The target is a barstar family protein from Streptomyces.

Target sequence: MNLEPGLTVIRPDDADSLIEVAVAEGCPLYQFSTYDQSGSEALFDAVRSALPLDPPVVGSSSWDALSDSLWEGIHSKKHGRVAILWTDATTFADENPEDYRIAIAILKDMAESLSDETATVGRPTDVCIYVGRREKPVR

Starting nanobody (VHH) binder, numbered sequentially along the chain: QVQLVESGGALVQPGGSLRLSCAASGFTVSLYRMRWYRQAPGKEREWVAGMNFALDRTSYEDSVKGRFTISRDDARNTVYLQMNSLKPEDTAVYYCNVSLEEKYWGQGTQVTVSS

A model of the two together, with the target as the first chain:
């Protein structure tokens, strides 16, 4: 398994293997979990406690504020590559699919923007995002 | 040398409008994320609006959506914040910001909304 820039959905059971790869490659890894919660506040709390935010997003539930803060927080760490793992999003995705889609879009857009030479003034970051979710057949 | 200079802050009545300017030097505004923040007395700085030129996207804090508009003038290397339907809770010092090799801030411009 290789770390790939962008966002990849994985089985929750594969999280430990991903963590081992990140450690073996010396890639900074940020992990967060929403456990069995599905409210948007739980996601904001999980991100605030586990991911680099600049500035802190205290008490705000604005998706745009979270997106801006997370972008800046990651860029300011000055790594060439980082890994982000949402360990098990199954309950959140199943019970709050609308906010799940917004969160996924924000994470994808962030990874794309941070890989852009122009947007980062020649200092891009490869952001490798993994979301643990139990698959269901897709038609 | 990177420099940001905000201007346009004033005392206005509720319901009024202001346009803030952020004149930039030492870098090209159209190439970077440019943001507006504000800080009221005794409060933490809060993000207000941002412009991401790589994604051609503007974004706003929920309390200002529909009232505030961020824009730019590439010829003048300047970013603007158009503020309409101003409310007393918009009273703050407004700062523009860019992140290059490090974060750069202007000195701020005071906006006061009061009858």
């Amino acid at each position: 398994m290789n770390l790939e820039p962008g966002l990849t959905v994985i089985r929750p059971d594969d999280a430990d293997s991903l963590i081992e790869v990140a450690v073996a490659e010396g890639c900074p890894l940020y992990q967060f979990s929403t456990y069995d919660q599905s409210g948007s506040e739980a996601l904001f709390d999980a991100v605030r406690s586990a991911l680099p935010l600049d500035p802190p997003v205290v008490g705000s539930s604005s998706w745009d504020a979270l997106s801006d803060s997370l972008w800046e927080g990651i860029h300011s760490k000055k790594h060439g590559r980082v890994a982000i793992l949402w360990t098990d999003a199954t309950t959140f995705a199943d019970e709050n699919p609308e906010d799940y889609r917004i969160a996924i879009a924000i994470l994808k857009d962030m990874a794309e923007s941070l890989s852009d030479e122009t947007a980062t003034v020649g200092r891009p970051t490869d952001v490798c995002i993994y979301v643990g979710r139990r698959e269901k057949p897709v038609r | 040398q990177v420099q940001l200079v905000e201007s346009g802050g004033a005392l206005v009545q509720p319901g009024g409008s202001l346009r803030l300017s952020c004149a930039a030097s030492g870098f090209t505004v159209s190439l970077y994320r440019m943001r507006w923040y504000r800080q009221a007395p005794g409060k933490e700085r809060e993000w207000v609006a941002g412009m991401n030129f790589a994604l051609d996207r503007t974004s706003y804090e929920d309390s200002v959506k529909g009232r505030f508009t961020i824009s730019r003038d590439d010829a003048r290397n300047t970013v603007y914040l158009q503020m309409n339907s101003l409310k007393p809770e918009d009273t703050a010092v407004y700062y523009c910001n860019v992140s290059l090799e490090e974060k750069y801030w202007g000195q701020g411009t005071q906006v006061t909304v009061s009858s």

All structures and binding outcomes described here are predicted by computation, and none has been measured.

The first candidate, p.Arg35His in CDR1, is a poorer predicted binder than the starting design. Binder Arg35 lies against target Asp68 and Glu72 and forms salt bridges with both, whereas the histidine variant cannot be placed reliably on the target. Histidine is shorter and mostly uncharged, so it probably cannot satisfy this acidic pair.

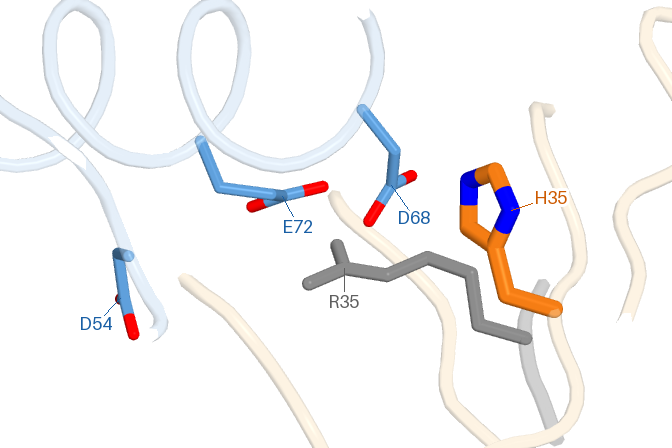
Binder p.Arg35His near target Asp54, Asp68 and Glu72, with the old side chain in gray, the new one in orange and target residues in blue. Only one of the repeated predictions is pictured each time, with dashes for its possible hydrogen bonds; a bond that most other predictions lack is treated as absent in the text.

The substitution p.Arg57Ile, in CDR2, scores below the starting design. Binder Arg57 makes a salt bridge with target Asp109, and with isoleucine the binding mode becomes uncertain. A branched hydrocarbon is plausibly a poor neighbour for that carboxylate.

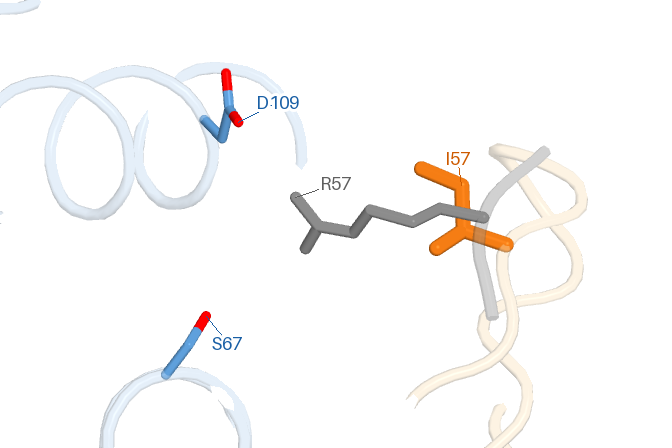
Binder p.Arg57Ile near target Ser67 and Asp109.

With p.Ala54Met, also in CDR2, the nanobody is less likely to bind, by the model. The methyl group of binder Ala54 rests on target Ala119, while the methionine variant has no dependable placement. There may be little room here for a larger side chain.

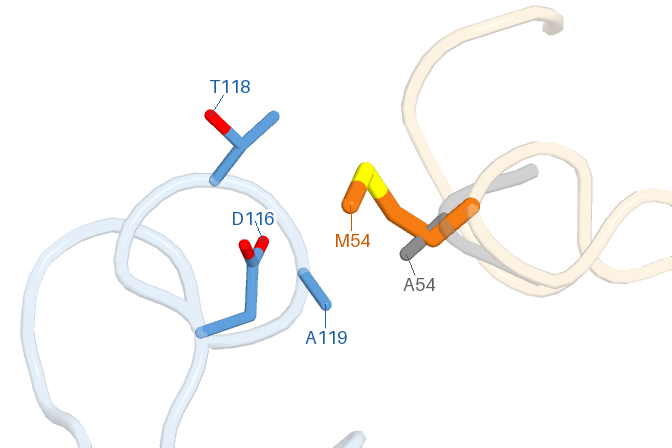
Binder p.Ala54Met near target Asp116, Thr118 and Ala119.

The CDR1 substitution p.Arg33Thr gives a much poorer predicted binder. Binder Arg33 pairs its charge with target Asp68 and lies against both that residue and Trp71. Threonine has neither the charge nor the reach, which may be why no convincing complex emerges.

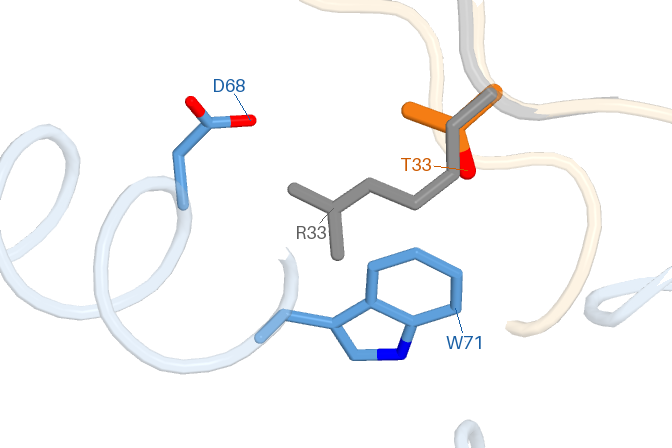
Binder p.Arg33Thr, overlaid on the starting design's pose, near target Asp68 and Trp71.

A candidate combining p.Arg35His with p.Leu55Tyr in CDR2 scores below the starting design, and its position on the target is unresolved. It gives up the arginine that bridges to target Asp68 and Glu72, along with a leucine that only grazes target Asp109, Glu112 and Ser113. As p.Arg35His is unfavourable alone, this says little about the tyrosine beyond its failure to compensate.

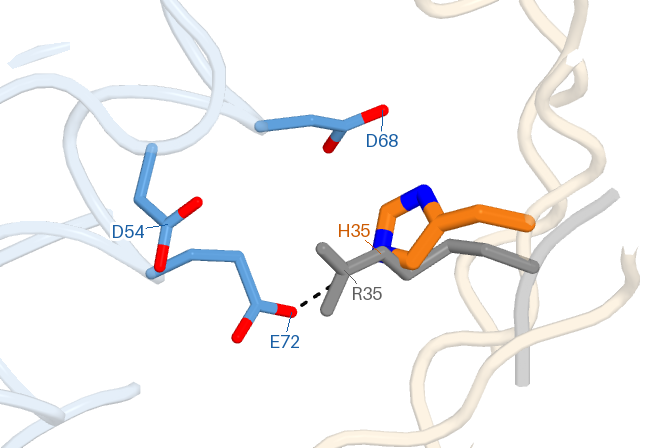
Binder p.Arg35His near target Asp54, Asp68 and Glu72.

Together, p.Ala54Met and p.Arg57His make a poorer predicted binder. Neither the original contact with target Ala119 nor the salt bridge to target Asp109 can be confirmed, because the modelled arrangement is unreliable. The methionine is already unfavourable by itself, so the histidine's share is unknown.

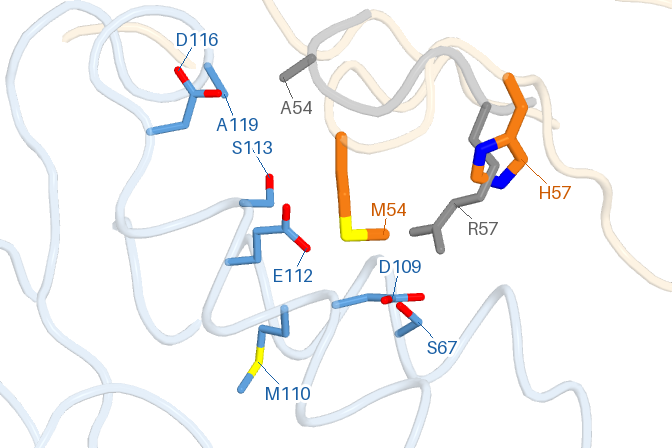
Binder p.Ala54Met and p.Arg57His, overlaid on the starting design's pose, near target residues including Asp109, Glu112, Asp116 and Ala119.

The candidate with p.Asn52Met, in CDR2, is a better predicted binder than the starting design. Binder Asn52 only brushes target Ser113, but methionine settles against target Trp71. A flexible, nonpolar side chain suits an indole ring, and the added burial probably contributes to the gain.

Nearby contacts shift as well. Binder Arg33 gains a salt bridge with target Glu72 and a hydrogen bond to the backbone of target Asp68, and binder Ala54 now also meets target Thr118. Binder Arg33 and Arg35 no longer fit closely against Asp68, although their salt bridges to it persist. This candidate becomes the working design.

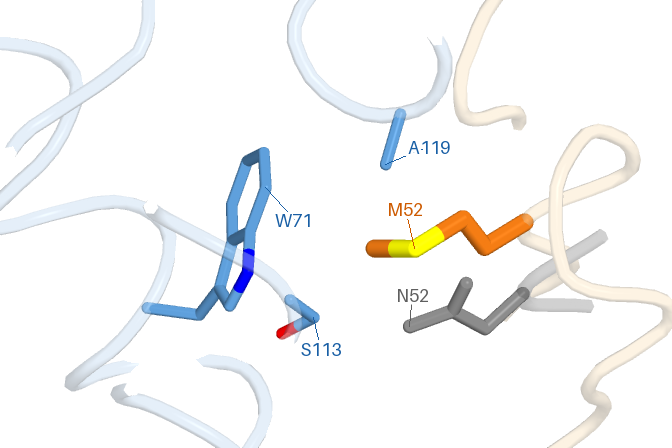
Binder p.Asn52Met near target Trp71, Ser113 and Ala119.

On this background, p.Ala54Val scores far below the working design. Binder Ala54 touches target Thr118 and Ala119, but valine keeps only Thr118. Binder Leu55 also loses target Ala119, and binder Arg35 loses a hydrogen bond to the backbone of target Asp54. Taken with the methionine result, this suggests a tight site where extra bulk displaces the loop.

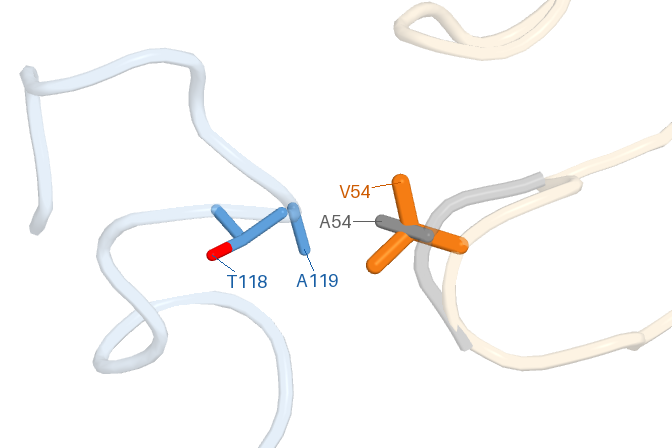
Binder p.Ala54Val near target Thr118 and Ala119.

Introducing p.Leu55Gln together with p.Ser99Ala in CDR3 makes the nanobody much less likely to bind, by the model. In the working design, binder Leu55 sits against target Ser113 and Ala119, and binder Ser99 hydrogen-bonds to target Glu72. The variant, which has no clear docking position, makes the first side chain polar and strips the hydroxyl from the second. Either change could be responsible.

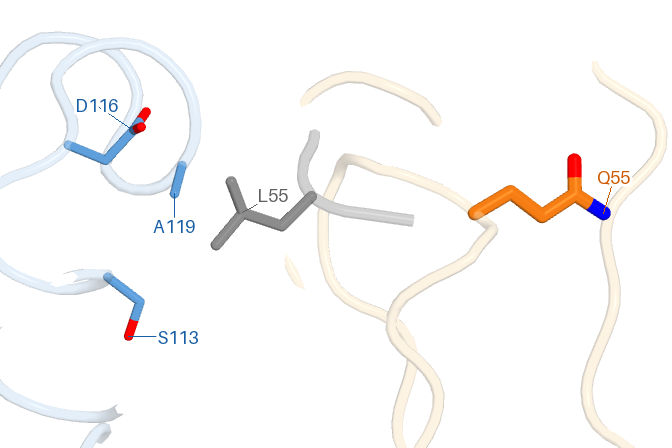
Binder p.Leu55Gln, overlaid on the working design's pose, near target Ser113, Asp116 and Ala119.

Alone, p.Leu55Tyr is a poorer predicted binder than the working design. Tyrosine preserves the leucine's contacts with target Ser113 and Ala119, and it also reaches target Asp116, to which it hydrogen-bonds. The contacts therefore do not explain the decline.

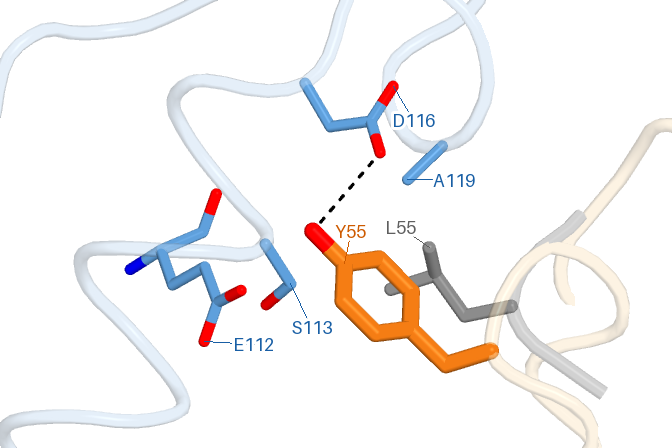
Binder p.Leu55Tyr near target Glu112, Ser113, Asp116 and Ala119.

The double substitution p.Arg33Tyr and p.Arg35Gly scores far below the working design, and the model finds no trustworthy complex. Both arginines form salt bridges with target Asp68 and Glu72, with binder Arg33 also covering target Trp71. Their individual effects cannot be separated, but removing both charges likely leaves this acidic stretch of helix without partners.

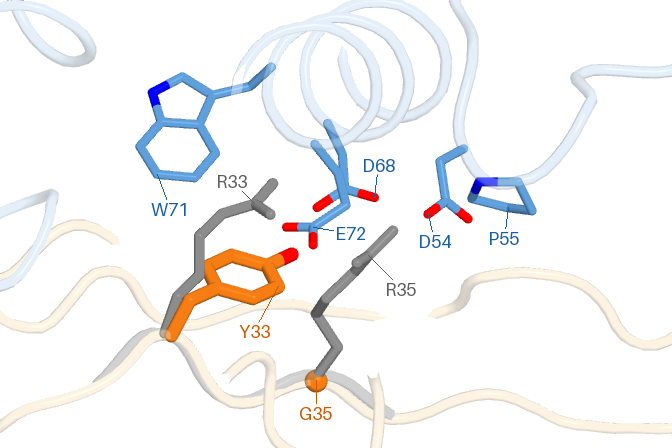
Binder p.Arg33Tyr and p.Arg35Gly, overlaid on the working design's pose, near target Asp54, Pro55, Asp68, Trp71 and Glu72.

With p.Arg33His, the nanobody is less likely to bind than the working design, by the model. Histidine offers a hydrogen bond to target Asp68, but the arginine's salt bridges to Asp68 and Glu72 disappear, as does its contact with target Trp71. A short polar side chain apparently replaces only part of what arginine does.

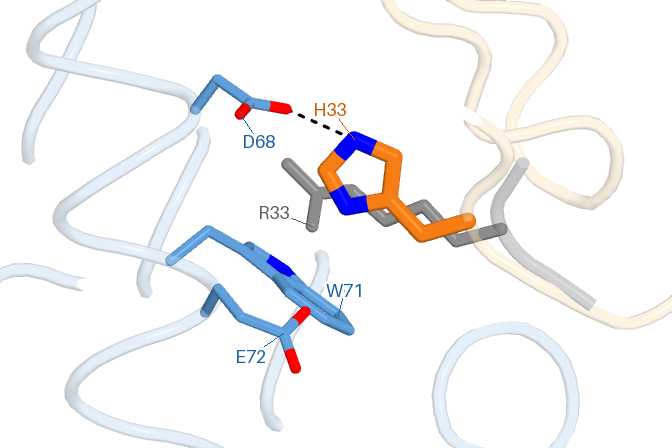
Binder p.Arg33His near target Asp68, Trp71 and Glu72.

The candidate carrying p.Leu55Pro is a much poorer predicted binder. The leucine's fit against target Ser113 and Ala119 gives way to an ill-defined binding mode. Proline has less reach and restricts the backbone, so it may distort CDR2.

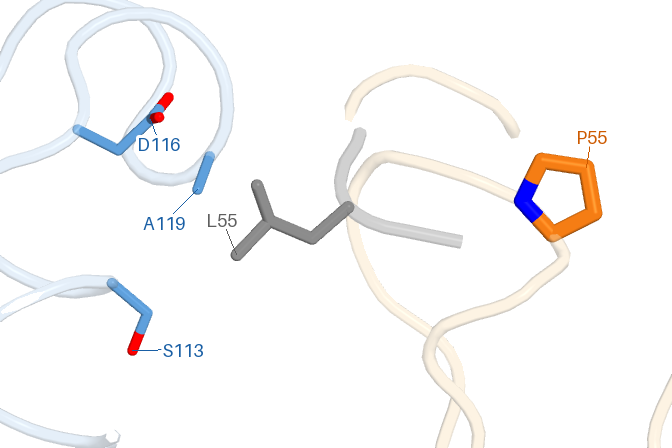
Binder p.Leu55Pro, overlaid on the working design's pose, near target Ser113, Asp116 and Ala119.

The substitution p.Arg33Trp scores far below the working design and leaves the nanobody's placement in doubt. Tryptophan could in principle lie against target Trp71 as the arginine does, but it cannot form the salt bridges to target Asp68 and Glu72. Aromatic bulk seems a poor exchange for flexible positive charge here.

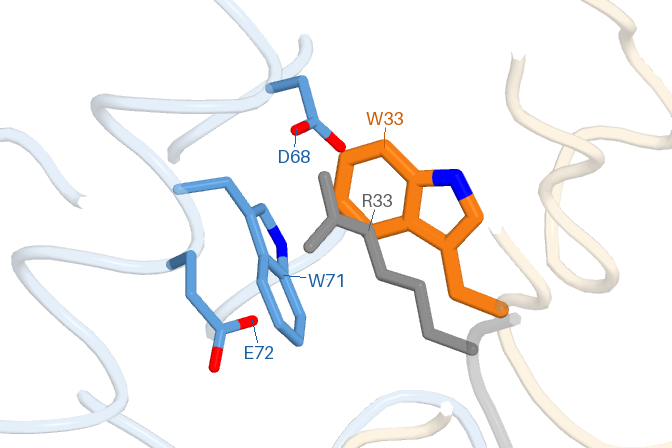
Binder p.Arg33Trp near target Asp68, Trp71 and Glu72.

Pairing p.Ser99Lys with p.Lys103His, both in CDR3, gives a much better predicted binder. Before the change, binder Ser99 hydrogen-bonds to target Glu72 and binder Lys103 forms a salt bridge with target Asp54. Afterwards, Lys99 takes over that salt bridge while lying along Glu72, and His103 rests against Asp54 and hydrogen-bonds to it. Fuller engagement of this acidic loop residue may explain the gain, although neither substitution can be credited alone.

Elsewhere, binder Arg35 regains its close fit against target Asp68, and binder Met52 meets target Ser113. Binder Arg33 loses its salt bridge to target Glu72, and both arginines lose their hydrogen bonds to the target backbone. The pair is carried forward with Met52 as the new working design.

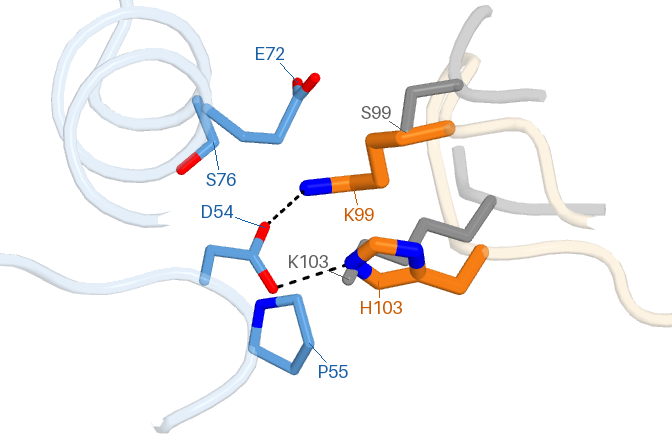
Binder p.Ser99Lys and p.Lys103His near target Asp54, Pro55, Glu72 and Ser76.

In CDR1, p.Tyr32Thr scores below this working design. The ring of binder Tyr32 lies on target Val121, whereas threonine makes no lasting contact, and binder Arg35 also loses its close fit against target Glu72. A large side chain is probably needed to reach this hydrophobic spot.

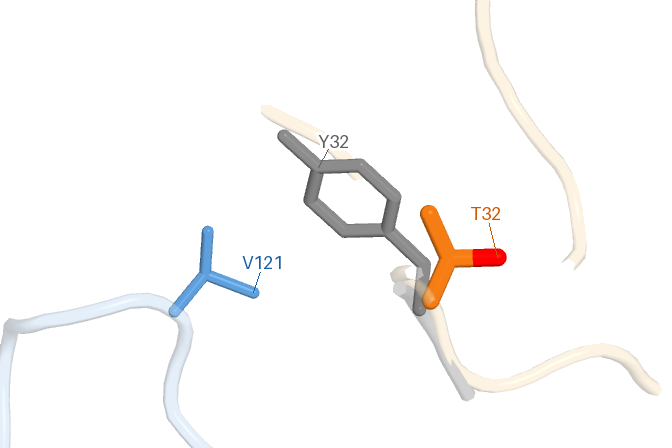
Binder p.Tyr32Thr near target Val121.

The combination of p.Arg57Lys with p.Glu101Asp in CDR3 scores about level with the working design and is not adopted. At this stage, binder Arg57 forms salt bridges with target Asp109 and Glu112, and binder Glu101 forms one with target Lys78. Lys57 only skims Asp109, and Asp101 has no persistent partner. These particular bridges may thus matter little, provided that the charges remain nearby.

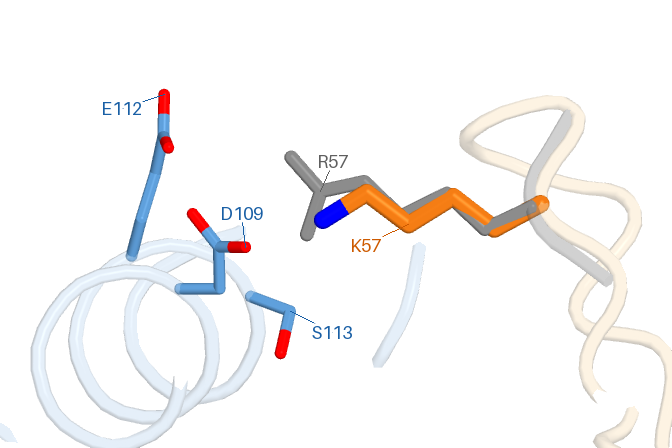
Binder p.Arg57Lys near target Asp109, Glu112 and Ser113.

With p.Arg33Asn and p.Glu101Gln, the nanobody is far less likely to bind, by the model. Asn33 lacks the arginine's salt bridge to target Asp68 and only grazes target Trp71 and Glu72, while Gln101 does not hold target Lys78. Binder Met52 and Leu55 both lose target Ala119. Earlier results make position 33 the likelier cause, but the glutamine is not tested alone.

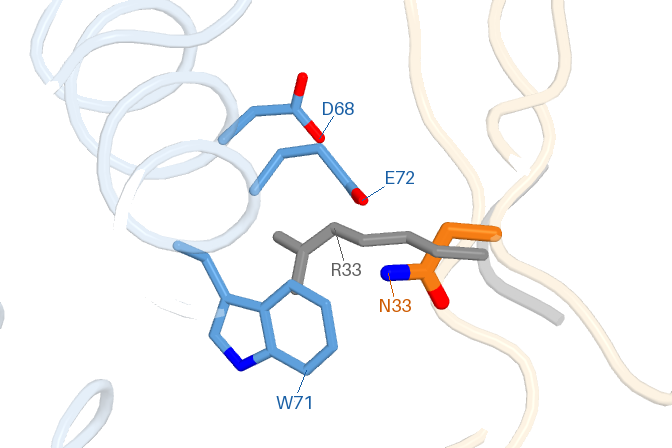
Binder p.Arg33Asn near target Asp68, Trp71 and Glu72.

The best design overall carries p.Asn52Met, p.Ser99Lys and p.Lys103His. It is a much better predicted binder than the starting design, and its interface is modelled with confidence.

Final sequence: QVQLVESGGALVQPGGSLRLSCAASGFTVSLYRMRWYRQAPGKEREWVAGMMFALDRTSYEDSVKGRFTISRDDARNTVYLQMNSLKPEDTAVYYCNVKLEEHYWGQGTQVTVSS

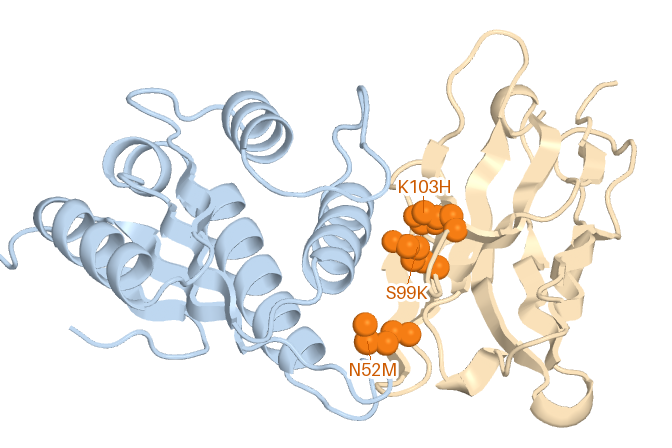
The whole final complex, with the target in pale blue, the binder in pale orange and the side chains that differ from the start as orange spheres.

For this target, the predictions favour long, positively charged side chains facing its acidic surface. Binder Arg33 and Arg35 serve target Asp68, with Arg33 also covering Trp71 and Arg35 also pairing with Glu72. Binder Lys99 and His103 are favoured as a pair around target Asp54. Position 57, near target Asp109 and Glu112, appears to accept arginine or lysine, though lysine is tested only alongside Asp101.

The preferred nonpolar contacts depend on size: methionine at binder position 52 against target Trp71, a small alanine at 54 against Thr118 and Ala119, leucine at 55 against Ser113 and Ala119, and tyrosine at 32 against Val121. Binder framework residues Tyr37, Trp47, Ser59, Tyr60, Asp62 and Lys65 add contacts with target Pro55, Ser62, Asp64, Ala65 and Asp68, but no candidate tests them.

The predictions argue against replacing binder Arg33 or Arg35, enlarging Ala54, shrinking Tyr32, putting isoleucine at 57, or putting proline or tyrosine at 55, even though that tyrosine adds a hydrogen bond.